# Reading an antibody interface with a Brevibacillus phage ABA sandwich domain

The starting design is an antibody Fv that sits across the strands and adjoining loops of a phage ABA sandwich domain-containing protein from Brevibacillus. All structures and binding outcomes here are computed predictions, not laboratory measurements.

Target: MTEQQIIETLATKVMGWEKRDLQELDYWYHDGKVICRRGNWNPLQNKADAWMIVKKLEQEFDAVCLMKEGEEWRFYVGRYDADEYEATAPTAQEAICNVAIKAVEATE

Starting design: VH: DVQLQESGPSLVKPSQTLSLTCSVTGDSITSDQWSWIRKFPGNRLEYMGYVSTRGKAYYNPSLKSRISITRDTSKNQYYLDLNSVTTEDTATYYCANRAGNYWGQGTLVTVSA VL: DIVLTQSPATLSVTPGNSVSLSCRASQSVDNNLHWYQQKSHESPRLLIKYISFRRSGIPSRFRGRGRGTRFRLSINSVETEDFGMYFCQQYSGTTSTFGGGTKLEIK

Predicted structure:
């Protein structure tokens, strides 16, 4: 998947956002509200954007763990007696996004 | 499926270097962290160290002067070198991903004159 | 250096009875505490991650509990295939340690 495909999947499948163009400007949209310009949300690079994904996952999973391991990060989510997803990456943002992608792909 | 297999000699003489290979199939070695663990007679496990997704190695401090963990991404293999072995290094050596989801079958290495 | 102390060293049980295995850490390991089973001539098998989260395919009779420095693995109604060694493991930064193990054997 390209970086753009990952961002789009996270916005639509994890956050539940829709694409919307208003007066030729591109937005993410949810529940009758504009969230942000589509180019201004990048959870692979921006910690605050990745944390929005963490908060969403906390609503769906019983365990949400982020750990630093030397120069790399590990992120884990799990449901008691059910599924779990885990990834390691050079940044916390990447680990979070990789886990979120795994979780969404498993439900399709 | 990810599979790991240890290979190398089963007998090493004291003062020599113990060298083992872990062959990984079913995933790229750059997609995970990869460990070496050993089990001594008497069922004690020791975590020896790991190599990161970027190829940086981290070692158990008790072994740091003698241990090297490296990888070859073109062969999808990673390696253990343990220098200056003694009979106390006799153990079953395992390769595993760091999270512990996948383990090799283990290889017994005996250090004996 | 974090030391994991497992007790008892050996636990004898009649199949059908329930057991509880102890793992104590010398300092807090947060949630980064895991449990393995190892039967004779087999590789370690990860049972439980992050204190209480069973791996897919692990029977529900295995349960992990604990927090801080004290952790337990319980096995309700032990079956004959459950006999073997049990280890706890923790991760701290780039290091990791195992407990000394508990041997579960038939009484």
């Amino acid at each position: 998947m390209t970086e753009q495909q990952i961002i789009e999947t996270l916005a639509t499948k994890v956050m539940g956002w829709e694409k919307r163009d208003l007066q030729e400007l591109d937005y993410w949209y949810h529940d009758g509200k504009v969230i942000c310009r589509r180019g201004n949300w990048n959870p692979l690079q921006n910690k605050a954007d990745a944390w929005m994904i963490v908060k969403k996952l906390e609503q769906e999973f019983d365990a949400v763990c982020l750990m630093k391991e030397g120069e790399e990060w590990r992120f884990y989510v799990g449901r008691y007696d059910a599924d779990e997803y885990e990834a390691t990456a050079p940044t916390a943002q990447e680990a979070i996004c990789n886990v979120a992608i795994k979780a969404v792909e498993a439900t399709e | 499926d990810v599979q790991l297999q240890e290979s190398g000699p089963s007998l090493v003489k004291p003062s020599q270097t113990l060298s083992l290979t872990c062959s990984v199939t079913g995933d790229s070695i750059t997609s995970d962290q990869w460990s070496w663990i050993r089990k001594f007679p008497g069922n004690r496990l020791e975590y020896m160290g790991y190599v990161s997704t970027r190829g940086k190695a981290y070692y158990n401090p008790s072994l740091k002067s003698r241990i090297s963990i490296t990888r070859d991404t073109s062969k999808n293999q990673y390696y253990l070198d343990l220098n200056s072995v003694t009979t106390e290094d006799t153990a079953t050596y395992y390769c595993a991903n760091r999270a512990g989801n996948y383990w090799g079958q283990g290889t017994l290495v005996t250090v004996s004159a | 250096d974090i030391v994991l102390t497992q007790s008892p060293a050996t636990l004898s049980v009649t199949p059908g009875n329930s057991v509880s295995l102890s793992c104590r850490a010398s300092q807090s390991v947060d949630n980064n505490l895991h449990w393995y089973q190892q039967k004779s001539h087999e590789s370690p098998r990860l049972l439980i991650k992050y204190i209480s989260f069973r791996r897919s395919g692990i029977p529900s009779r295995f349960r992990g509990r604990g927090r801080g420095t004290r952790f337990r693995l319980s096995i309700n109604s032990v079956e004959t295939e459950d006999f073997g060694m049990y280890f706890c493991q923790q991760y701290s930064g780039t290091t990791s340690t195992f407990g000394g193990g508990t041997k579960l054997e038939i009484k």

H: and L: mark the binder's heavy and light chains, each numbered sequentially; target residues have no prefix. H:Q33 hydrogen-bonds to E72 and R74, while H:K56 and H:R98 form salt bridges with E71 and E69, respectively. L:Y50 rests on M67 and Y76, and L:F53 lies against D62, A63 and G78 through Y80. Each variant is compared with the baseline, the best design so far.

## Variant 1

Imagine the starting design with H:R54->W/L:T94->K. How would its predicted affinity compare?

Result: Much lower. In the baseline, H:R54 in CDR-H2 rests on P90, and L:T94 in CDR-L3 grazes E69 and G70. The variant cannot be placed reliably on the target, so contacts do not explain the loss.

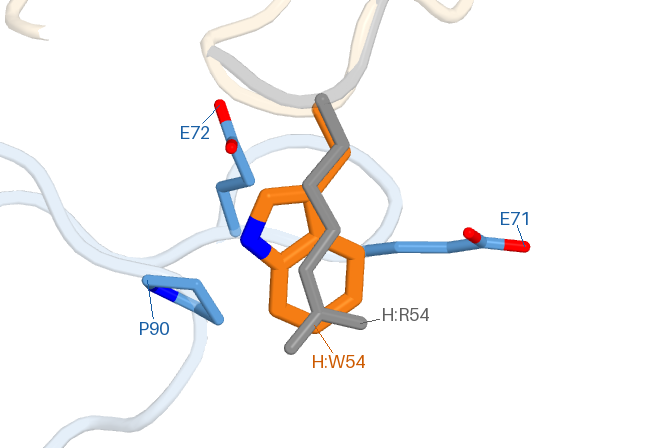
H:R54->W is overlaid on the earlier design's pose near E71, E72 and P90, with the old side chain gray, the new one orange and target residues blue. These views use one predicted model apiece and draw its polar contacts as dashes; the text follows the consensus of the predictions, so the two can differ.

## Variant 2

Is it true that L:F53->M would leave binding unaffected?

Result: No, predicted binding rises, and this becomes the baseline. The CDR-L2 methionine keeps the contacts with A63 and G78 through Y80, gives up D62 and reaches Y76. A flexible hydrophobic chain may fit this patch better than a rigid ring. Elsewhere, H:Q33 gains a hydrogen bond to E69.

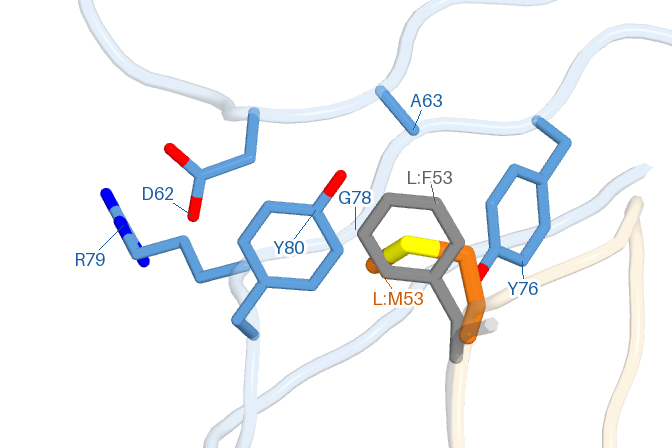
L:F53->M is shown with D62, A63, Y76, G78, R79 and Y80.

## Variant 3

Would adopting L:S52->T improve on the baseline?

Result: No, it is predicted to be a lateral move, and the baseline stays. Serine and threonine both just brush Y80 from CDR-L2, so the added methyl group apparently finds little to do.

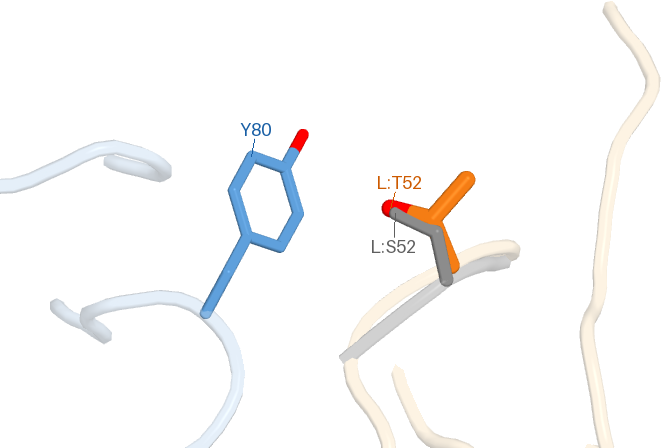
L:S52->T is shown beside Y80.

## Variant 4

Would one expect L:Y91->Q to bind less well than the baseline?

Result: No, comparable binding is expected, and tyrosine stays. Neither side chain at this CDR-L3 position holds a lasting contact with the target, which may be why losing the ring is tolerated.

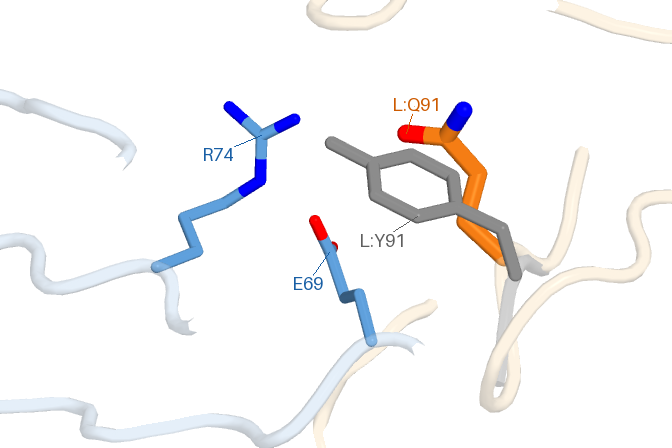
L:Y91->Q is shown with E69 and R74.

## Variant 5

Suppose the baseline carries H:K56->H/L:R55->N. Where would its predicted affinity stand?

Result: Roughly unchanged, so neither replacement is kept. In CDR-H2, histidine trades lysine's salt bridge with E71 for a hydrogen bond. In CDR-L2, asparagine loses arginine's bridge to E84, but the framework residue L:K49 switches from E86 to E84, and L:N31 meets C65. These shifts may offset the losses.

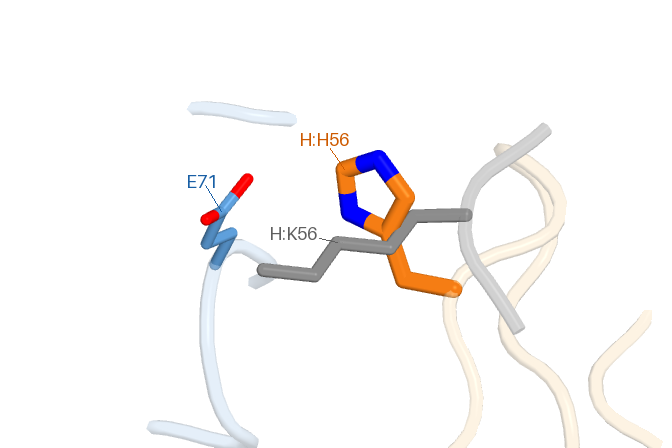
H:K56->H is shown beside E71.

## Variant 6

Would binding be indifferent to H:S52->L/L:Y50->H?

Result: No, predicted binding drops sharply, and the baseline stands. The CDR-H2 leucine presses against E72, which serine only grazes. The CDR-L2 histidine still covers C65, M67 and Y76 but lacks tyrosine's hydrogen bond to E86, perhaps because it is shorter. H:Q33 also loses its bond to E69. Either replacement could be responsible.

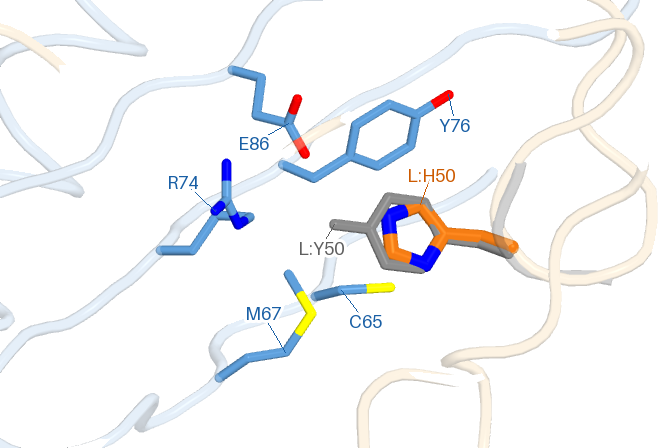
L:Y50->H is shown with C65, M67, R74, Y76 and E86.

## Variant 7

Would switching to H:D32->Y/H:R54->M/L:Y50->L improve the design?

Result: No, it is a predicted setback and is dropped. Leucine keeps C65 and Y76 but loses M67 and, having no hydroxyl, the bond to E86. H:M54 only skims P90, where arginine lies against it, and H:Y32 in CDR-H1 loses aspartate's faint touch on T88. The effects cannot be separated.

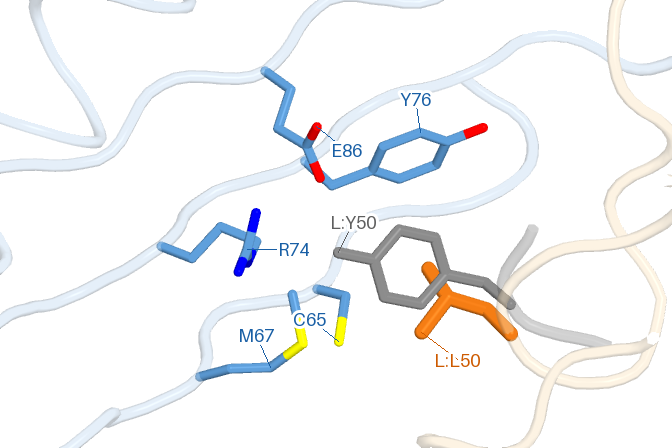
L:Y50->L is shown with C65, M67, R74, Y76 and E86.

## Variant 8

Should one anticipate weaker binding from H:Y58->I/L:N32->M?

Result: Yes, far weaker binding is predicted, so both are discarded. The CDR-L1 methionine settles onto M67, which asparagine scarcely reaches, while the CDR-H2 isoleucine loses tyrosine's light contact with G70 and E71. H:Q33 also loses its hydrogen bonds to E69 and R74. That disturbance of polar contacts may outweigh the added packing.

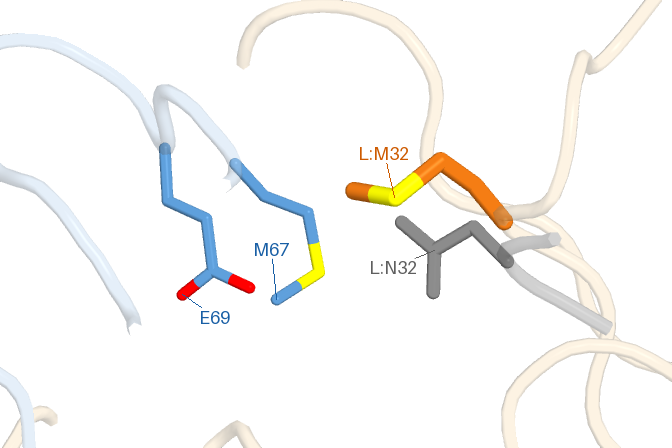
L:N32->M is shown with M67 and E69.

## Variant 9

Picture a version differing only by H:A99->P/L:G93->N. How would its modelled affinity compare?

Result: Higher, and both replacements enter the baseline. The CDR-H3 proline lies against R74, which alanine only brushes. The CDR-L3 asparagine supplies an amide that glycine lacks and hydrogen-bonds to the backbone of G70. Both replacements might also stiffen their loops, though neither can be credited alone. Nearby, L:K49 takes over the E84 salt bridge from L:R55.

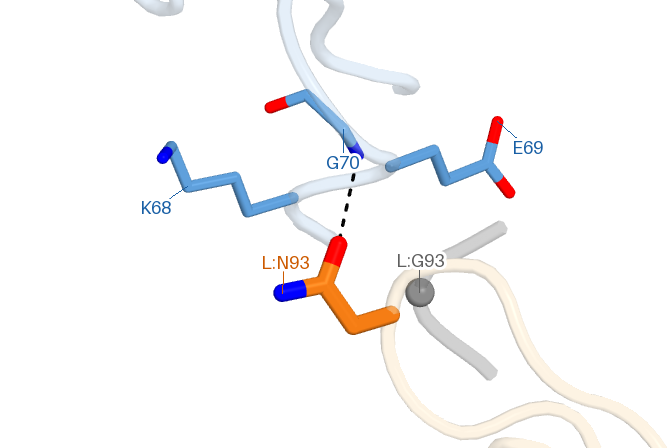
L:G93->N is shown with K68, E69 and G70.

## Variant 10

Is it true that H:Y50->D would make no difference to binding?

Result: No, predicted binding falls, and tyrosine stays. This CDR-H2 tyrosine only grazes E69 and G70, and aspartate makes no lasting contact. Placing a negative charge near the acidic E69 may be unfavorable, or the ring may support neighboring side chains. L:K49 also loses a salt bridge with E86.

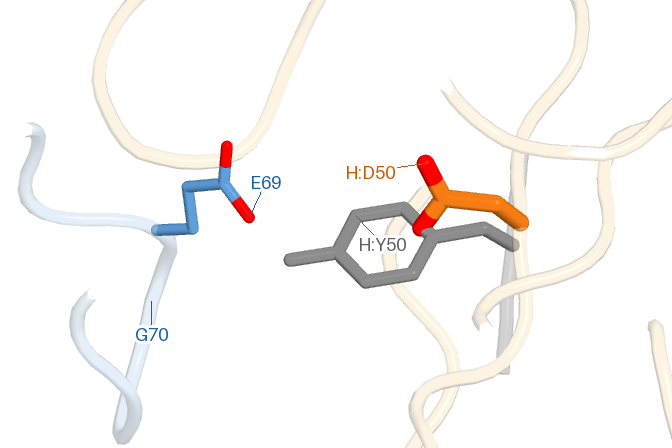
H:Y50->D is shown with E69 and G70.

## Variant 11

Would L:Y50->Q/L:S52->G/L:N93->F be a step up from the baseline?

Result: No, it is a large predicted setback and is set aside. The replacements remove the ring that covers C65, M67 and Y76, the serine hydroxyl near Y80, and the asparagine that bonds to G70. No dependable bound arrangement emerges, so the new contacts are unknown.

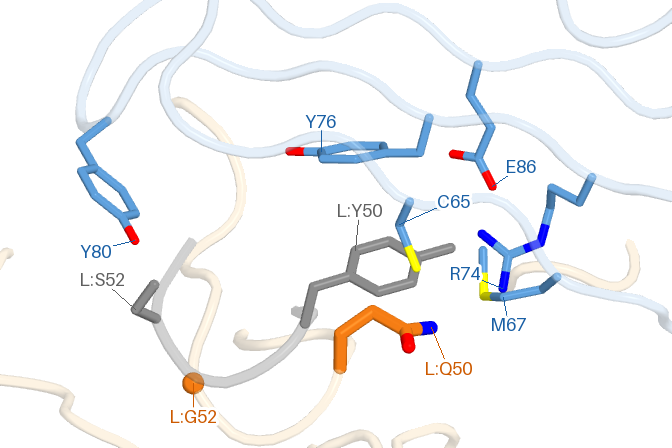
L:Y50->Q/L:S52->G is shown with C65, M67, R74, Y76, Y80 and E86.

## Variant 12

Would one expect H:P99->V/L:M53->F/L:N93->S to weaken binding?

Result: Yes, much weaker binding is expected, and the baseline holds. The outgoing proline rests on R74, the methionine on the patch around Y76, and the asparagine bonds to G70. The variant's placement is too uncertain to show which change matters most.

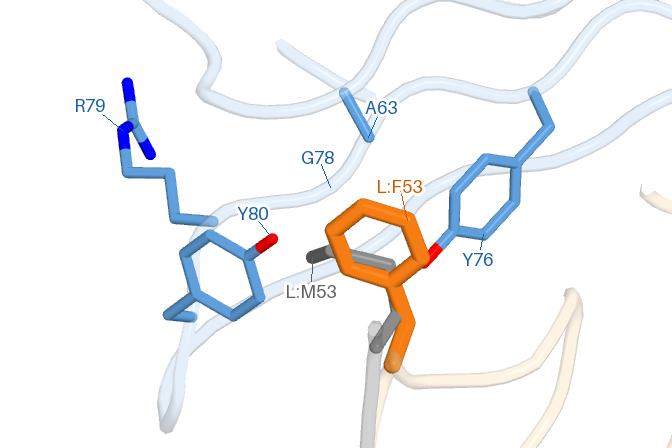
L:M53->F is shown with A63, Y76, G78, R79 and Y80.

## Variant 13

Imagine the baseline with H:R54->S/L:S52->T/L:M53->F. What happens to its predicted affinity?

Result: It is far lower, so nothing carries forward. Phenylalanine again touches D62 instead of Y76. Threonine loses the hydrogen bond that L:S52 now makes to Y80, and H:S54 loses arginine's faint contact with P90. Both L:N31 and L:Y50 come away from C65, suggesting that the light chain sits differently.

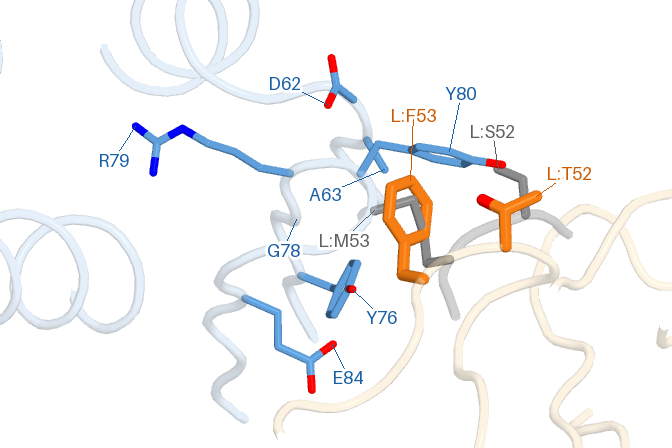
L:M53->F/L:S52->T is shown with D62, A63, Y76, G78, R79, Y80 and E84.

## Variant 14

Would H:R54->S/L:S52->T alone leave binding unaffected?

Result: Yes, predicted binding is essentially the same, and the baseline stays. The Y80 hydrogen bond and the touch on P90 disappear again, at little apparent cost. This variant differs from the previous one only in keeping L:M53, which points to phenylalanine as the cause of that large drop.

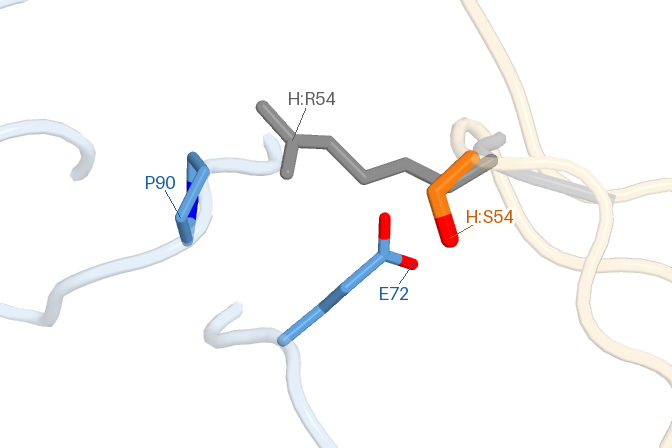
H:R54->S is shown with E72 and P90.

## Variant 15

Would trading the baseline for H:T53->I/H:R54->S/H:N101->S improve it?

Result: Yes, an improvement is predicted, and all three are kept. In CDR-H2, isoleucine gives up threonine's hydroxyl but still lies against E72 and extends to T88. Both H:I53 and H:S54 make backbone hydrogen bonds to E72. In CDR-H3, neither H:N101 nor H:S101 steadily contacts the target. The isoleucine's added packing is a plausible contributor, but no variant isolates it.

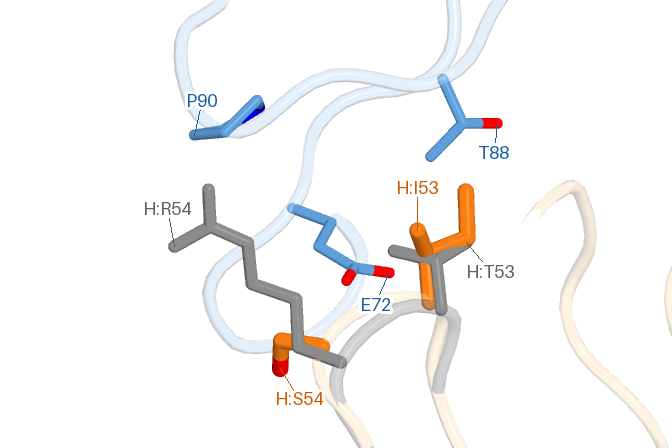
H:T53->I/H:R54->S is shown with E72, T88 and P90.

## What the target wants

Variant 15 is the best design overall, predicted to bind far better than the start. It carries H:T53->I/H:R54->S/H:A99->P/H:N101->S/L:F53->M/L:G93->N.

Final design: VH: DVQLQESGPSLVKPSQTLSLTCSVTGDSITSDQWSWIRKFPGNRLEYMGYVSISGKAYYNPSLKSRISITRDTSKNQYYLDLNSVTTEDTATYYCANRPGSYWGQGTLVTVSA VL: DIVLTQSPATLSVTPGNSVSLSCRASQSVDNNLHWYQQKSHESPRLLIKYISMRRSGIPSRFRGRGRGTRFRLSINSVETEDFGMYFCQQYSNTTSTFGGGTKLEIK

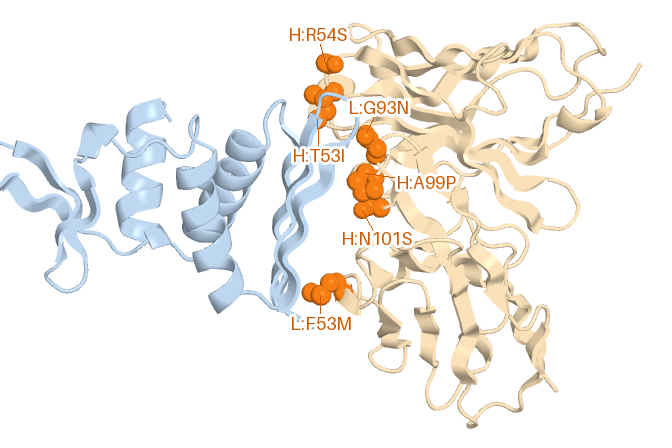
The final complex shows the target in pale blue and the binder in pale orange, with side chains that differ from the start as orange spheres.

On the light chain, the predictions favor hydrophobic packing across the target's strands. The clearest preference is for flexible L:M53, which reaches Y76, over phenylalanine. L:Y50 offers both a ring for C65, M67 and Y76 and a hydroxyl for E86. Every variant replacing it fares worse, although each carries other replacements. Alongside, positive L:K49 and L:R54 pair with E84 and D81.

Around the acidic stretch from E69 to E72, the predictions favor hydrogen-bond donors and positive charge: H:Q33, H:K56, H:R98, L:N93 and the CDR-H2 backbone. H:I53, H:Y58 and H:P99 add close packing, though their individual contributions are untested.

The predictions argue against aspartate in place of H:Y50 and against combinations that disturb the hydrogen bonds of H:Q33. They are more forgiving of threonine for L:S52, glutamine for L:Y91 and, in the pairing tried, histidine for H:K56.